Editing an antibody Fv against an ArsR/SmtB family transcription factor

The surface this Fv covers is mostly helical, with some loop and strand alongside, and it mixes exposed hydrophobic side chains with acidic and basic ones. It belongs to an ArsR/SmtB family transcription factor from Lactobacillales.

Target sequence: MDAITVDVKLYPTEEAIDRGIALFHVLNNKIRLKILLLLTIRKRTVKELENEIAESQSAVSHQLAILKEMKFVCSKKIGRNQLYSIYDKHIESIIDLAIAHGKENCEK

Starting Fv: VH: QVQLQQSGPELVKPGASVKISCKASGYTSTNYYISWVKQRPGEGPEWIGRIYLGDGETSSTGKFKDKATLTADKSSNTAYIHLSSLTSEDSAVYFCARLGGFGKGDYWGQGTTLTVSS VL: DIQMTQSPASLSASVGEAVTITCRLSENIDKALAWYQQKQGKSPQLLVYRISRLAEGVPSRFSGSGSGTQFSLKINSLQPEDFGTYYCQHESYDSYTFGGGTKLEIK

All the structures and outcomes here are computed, by predicting each complex and assessing its interface, and none is measured. Numbering runs sequentially along each chain, without an antibody numbering scheme. Binder residues are marked VH or VL, and unmarked residues are the target's. Each trial is compared with the current lead, initially the starting Fv.

Trial 1. The edits are VH Y33V/VL D30G. VH Tyr33, in CDR-H1, packs against Lys47 and Glu48 and makes a backbone hydrogen bond to Asn51, while VL Asp30, in CDR-L1, rests on Arg42. The pair seems inconsequential for predicted binding, so the lead stays. VH Val33 only grazes Asn51, VL Gly30 only grazes Ile41, and neighbors lose hydrogen bonds to Glu50 and Asn51. New packing, of VH Tyr52 on Asn51 and VL Tyr93 on Thr45, may compensate.

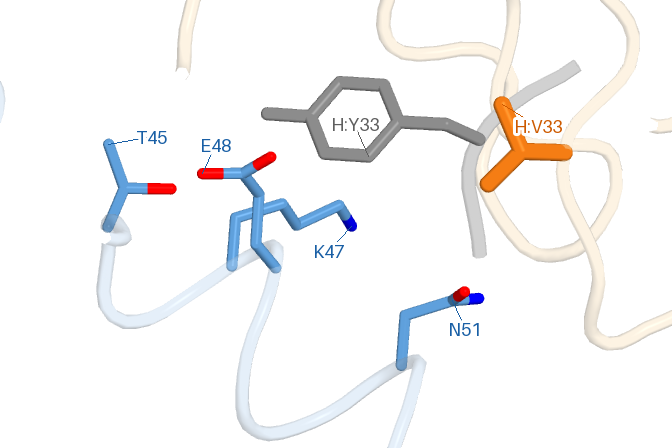
VH Y33V beside Thr45, Lys47, Glu48 and Asn51, with the old side chain gray, the new one orange and target residues blue. In every panel, a dashed line is a polar contact in that particular model; the description keeps to bonds found in a majority of the models.

Trial 2. VL A32Y changes a CDR-L1 alanine that packs on Ile41 and Arg42 and shares a backbone-to-backbone hydrogen bond with Ile41. In this variant the predicted interaction is greatly weakened, and the edit is dropped. The Fv has no reliable placement on the target. Backbones that close leave little space, so a tyrosine ring probably cannot fit.

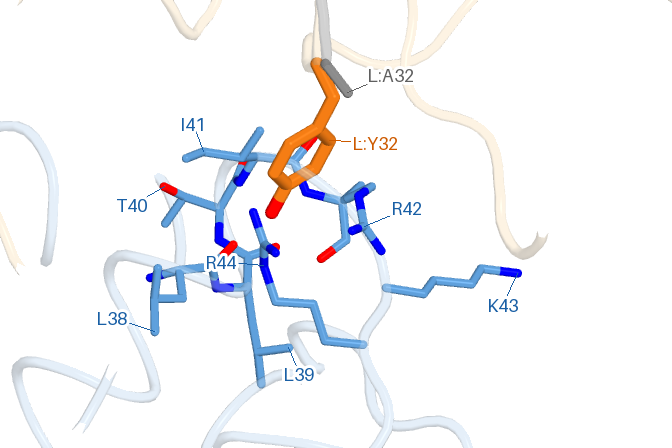
VL A32Y laid onto the earlier design's pose, near the target stretch from Leu38 to Arg44.

Trial 3. VL A32I puts an aliphatic side chain at the same position, against Ile41 and Arg42. When it is applied, contact with the target should weaken sharply, so alanine stays. Again the complex cannot be modelled with confidence. Isoleucine would ordinarily suit a neighbor like Ile41, which suggests that the obstacle is size.

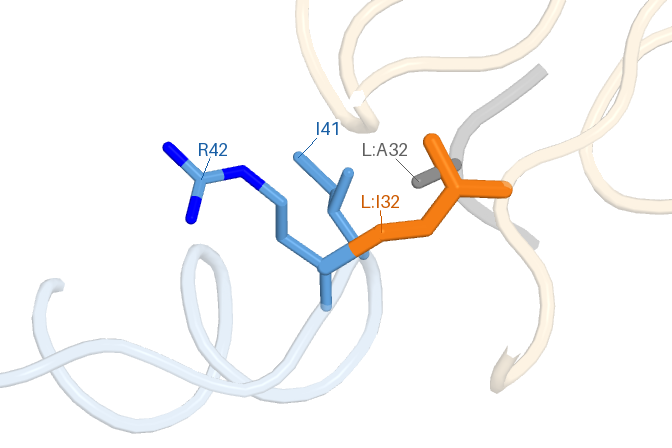
VL A32I with Ile41 and Arg42.

Trial 4. VH Y32Q replaces a CDR-H1 tyrosine that only brushes Asn51. With it in place, predicted binding rises, and this variant becomes the current lead. VH Gln32 touches Asn51 just as lightly, so the contacts do not explain the gain.

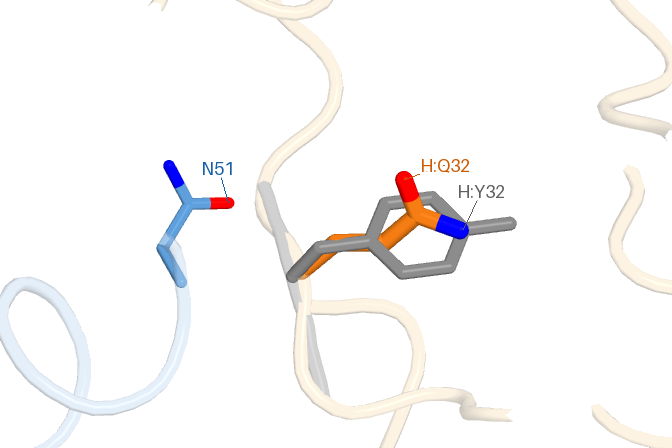
VH Y32Q next to Asn51.

Trial 5. VH G101E alters a CDR-H3 glycine whose backbone hydrogen-bonds to Glu52. The variant is predicted to engage the target less strongly than the current lead and is set aside. The hydrogen bond survives, but a carboxylate now sits near acidic Glu52. Repulsion is a plausible cause, as is losing glycine's backbone freedom.

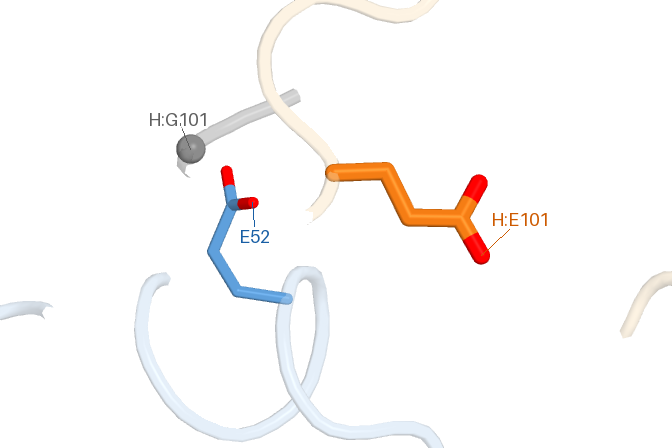
VH G101E near Glu52, with the old binder laid onto the new pose.

Trial 6. VH Y52R targets a CDR-H2 tyrosine that lies against Lys47 and hydrogen-bonds to Glu50. The edit appears to make little difference to predicted binding and is not kept. VH Arg52 still packs on Lys47 and forms a salt bridge with Glu50, and VH Tyr33 adds packing on Asn51. However, the arginine's positive charge is close to that of Lys47, so attraction and repulsion may cancel.

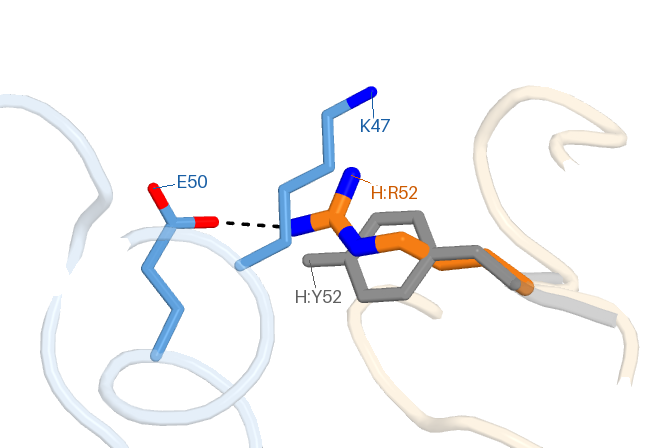
VH Y52R with Lys47 and Glu50.

Trial 7. VH Q32L swaps the glutamine that skims Asn51 for a hydrophobic residue. The modelled interaction is preserved, and the lead keeps glutamine. VH Leu32 also skims Asn51, and elsewhere VL Lys31 gains a salt bridge to Asp96. Since leucine does about as well, the gain in trial 4 may owe more to removing tyrosine than to adding an amide.

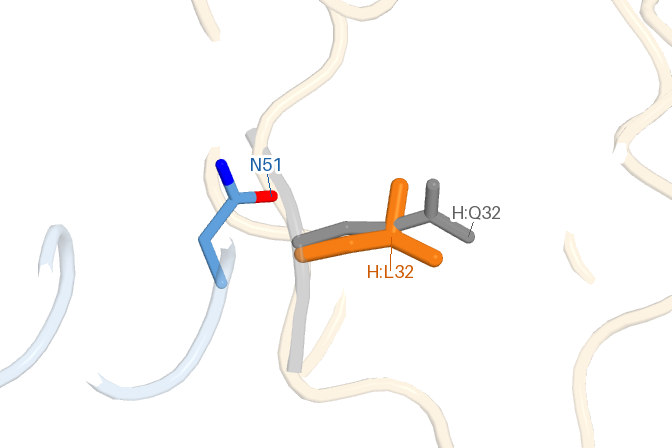
VH Q32L next to Asn51.

Trial 8. VH Q32L/VL Y93D pairs that leucine with a change in CDR-L3, where VL Tyr93 packs on the strand residues Ile78 and Leu83. With both applied, contact with the target should weaken drastically, and the pair is discarded. No dependable pose emerges. VH Q32L alone is neutral, so VL Y93D is the likely cause: a short, charged aspartate is a poor substitute for a ring covering two hydrophobic side chains.

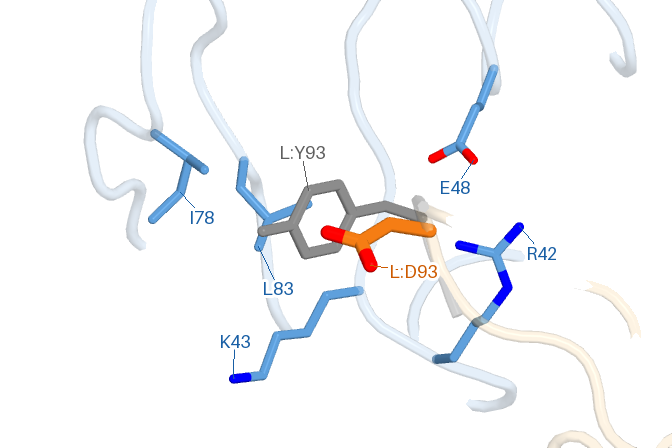
VL Y93D with Ile78, Leu83 and nearby Arg42, Lys43 and Glu48.

Trial 9. The edits are VH K104D/VL E91D. VH Lys104, in CDR-H3, has no consistent target contact, while VL Glu91, in CDR-L3, packs on Arg42 and forms salt bridges with Arg42 and Arg44. With both in place, computed binding rises, and both enter the current lead. VL Asp91 holds Arg42 but loses Arg44, VH Asp104 still has no regular partner, and VH Gln32 gains a hydrogen bond to the Asn51 backbone. This trial cannot tell us which edit helps.

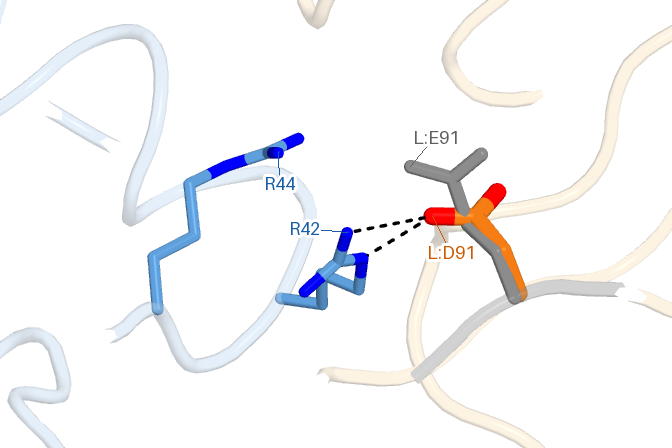
VL E91D with Arg42 and Arg44.

Trial 10. VH N31R lengthens a CDR-H1 residue that lightly touches Glu50, Asn51 and Glu55. The variant is expected to engage the target about as strongly as the current lead, which stands. VH Arg31 packs on Glu50 without a salt bridge. A backbone hydrogen bond to Asn51 appears at VH Leu99, while VH Gln32 loses its own and VH Arg98 loses a salt bridge to Glu52. It looks like an even trade.

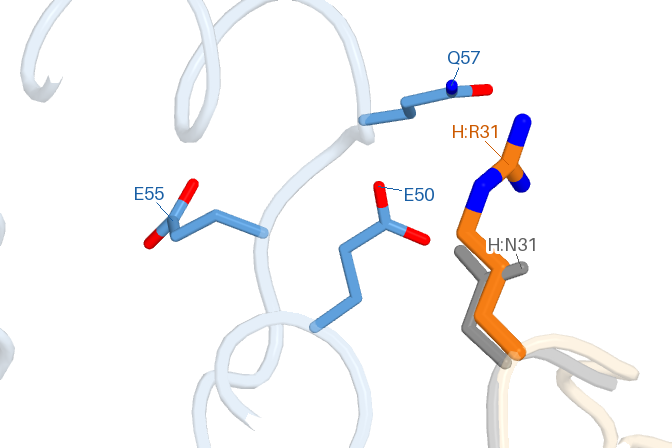
VH N31R near Glu50, Glu55 and Gln57.

Trial 11. VH L99P replaces a CDR-H3 leucine that, in the current lead, only grazes Asn51 and Glu52. The edit seems unfavorable to predicted binding, so leucine stays. VH Pro99 makes a backbone hydrogen bond to Asn51, and VH Gln32 loses its bond to that residue. A similar exchange costs nothing in trial 10, so I suspect proline's constraint on the loop.

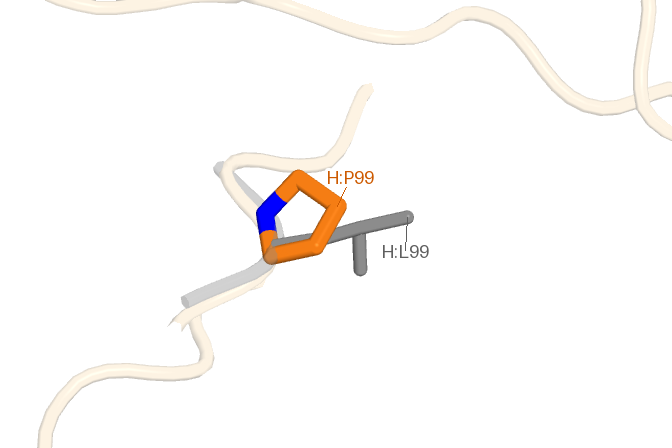
VH L99P, with no target residue close enough to be drawn.

Trial 12. The edits are VH R50L/VL Y49F. VH Arg50, in CDR-H2, packs on and salt-bridges Glu48, though it is near the like charge of Arg42. VL Tyr49, a framework residue, packs on Ile41. In this variant the predicted interaction is severely weakened, with no credible pose, and neither edit is kept. Losing the Glu48 salt bridge looks more disruptive than losing a hydroxyl, but neither edit is tested alone.

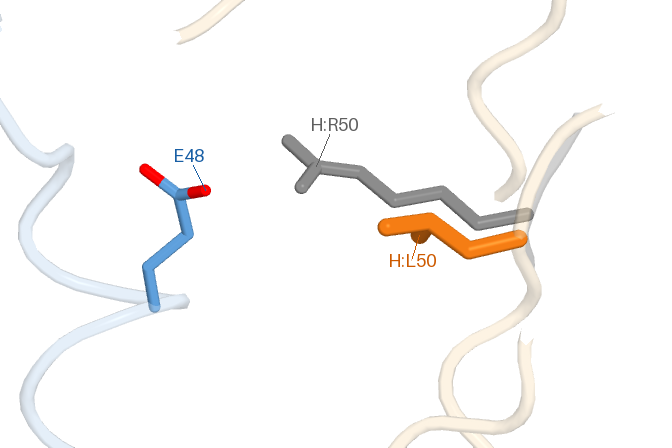
VH R50L beside Glu48.

Trial 13. VH R98K changes a CDR-H3 arginine that hydrogen-bonds to the Asn51 backbone and salt-bridges Glu52. When it is applied, contact with the target should persist essentially unchanged, and the lead remains. VH Lys98 keeps the hydrogen bond, while the salt bridge and the VH Gln32 bond to Asn51 disappear. Apparently either basic residue can serve as donor, and the lost contacts matter little.

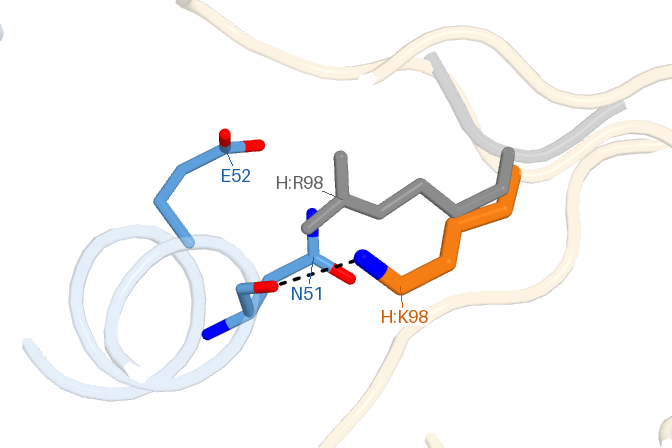
VH R98K with Asn51 and Glu52.

Trial 14. VL R53W replaces a CDR-L2 arginine that salt-bridges Asp96 but sits near positively charged Lys103. With it in place, predicted binding rises, giving a new current lead. VL Trp53 packs on the helix residues Leu37 and Ile99, and VL Lys31 picks up a salt bridge to Asp96, although VH Gln32 loses its Asn51 bond. The indole probably helps by covering hydrophobic surface and removing a repulsion, while Asp96 still has basic partners.

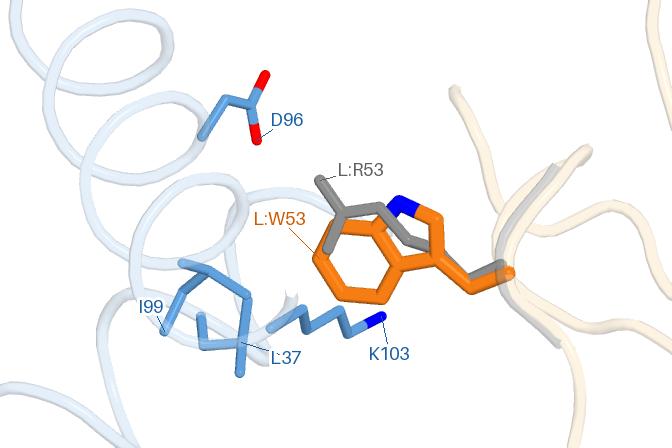
VL R53W among Leu37, Asp96, Ile99 and Lys103.

Trial 15. VL D91E restores the original glutamate where aspartate packs on and salt-bridges Arg42. The variant is predicted to engage the target about as strongly as the current lead, so aspartate stays. VL Glu91 makes the same contacts, and either acid seems to suit Arg42. That points to VH K104D as the useful edit in trial 9, perhaps acting through loop shape or overall charge, although the background has since changed.

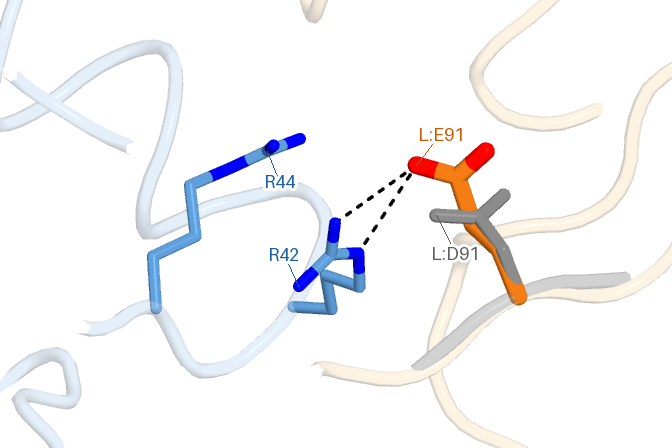
VL D91E with Arg42 and Arg44.

Trial 16. The edits are VH N31S/VL A32R. VH Asn31 brushes Glu50, Asn51, Glu55 and Gln57, while VL Ala32 packs on Arg42 and holds its backbone bond to Ile41. The pair seems strongly unfavorable to predicted binding and is dropped, with no trustworthy pose. The serine is not tested alone, but VL A32R is the natural suspect: it adds bulk where tyrosine and isoleucine also fare badly, and puts a positive charge beside Arg42.

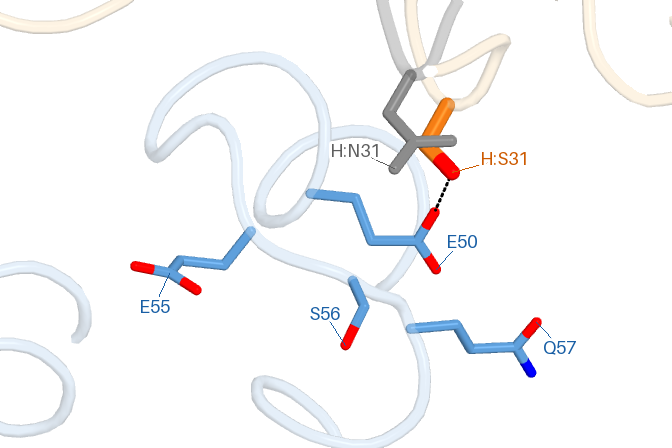
VH N31S near Glu50, Glu55, Ser56 and Gln57.

Trial 17. VH G54E adds an acid at a CDR-H2 glycine with no lasting target contact. The modelled interaction is preserved, and the edit is not carried forward. VH Glu54 finds no steady partner either, so it probably faces solvent.

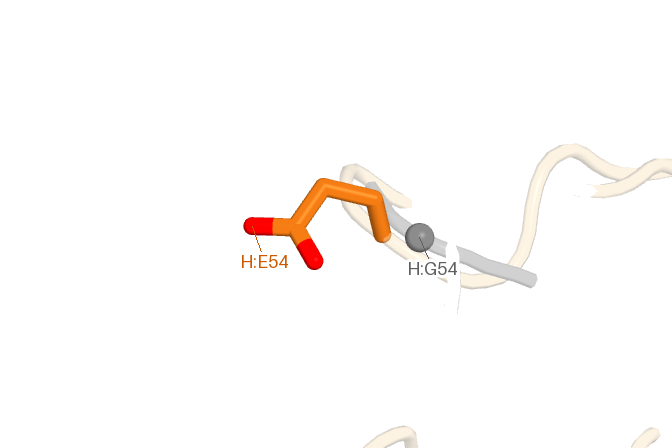
VH G54E, with no target residue near enough to be shown.

The best design overall is the lead from trial 14, carrying VH Y32Q/K104D and VL E91D/R53W. It is predicted to bind far better than the starting Fv, with a confidently modelled interface.

Final Fv: VH: QVQLQQSGPELVKPGASVKISCKASGYTSTNQYISWVKQRPGEGPEWIGRIYLGDGETSSTGKFKDKATLTADKSSNTAYIHLSSLTSEDSAVYFCARLGGFGDGDYWGQGTTLTVSS VL: DIQMTQSPASLSASVGEAVTITCRLSENIDKALAWYQQKQGKSPQLLVYRISWLAEGVPSRFSGSGSGTQFSLKINSLQPEDFGTYYCQHDSYDSYTFGGGTKLEIK

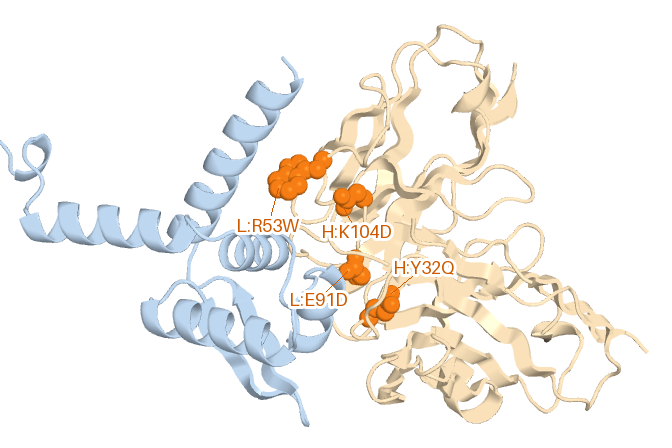
The whole final complex, with the target pale blue, the binder pale orange and side chains that differ from the start as orange spheres.

So what does this target want? The predictions favor a close fit around Ile41 and Arg42. VL Lys31 and VL Ala32 bond to the Ile41 backbone, VL Tyr49 and VL Arg50 pack on that residue, and an acid of either length at VL 91 pairs with Arg42. VL 32 should stay small, since every larger residue tried there comes with a steep predicted loss.

They also favor aromatic rings on the hydrophobic patches: VL Trp53 on Leu37 and Ile99, VH Phe102 on Leu37 and Leu38, and VL Tyr93 on Ile78 and Leu83. Around these, the modelled charges are complementary, with VH Arg50 at Glu48, VH Asp55 and VH Glu57 at Lys47, VL Lys31 at Glu92 and Asp96, and VL Arg50 at Asp96. Several of these residues are never edited alone, so their roles rest mainly on the structures.

At the edges, the predictions favor glutamine or leucine over tyrosine at VH 32, arginine or lysine at VH 98, and probably aspartate at VH 104. They argue against bulk at VL 32, aspartate at VL 93, glutamate at VH 101, proline at VH 99, and the combination VH R50L/VL Y49F.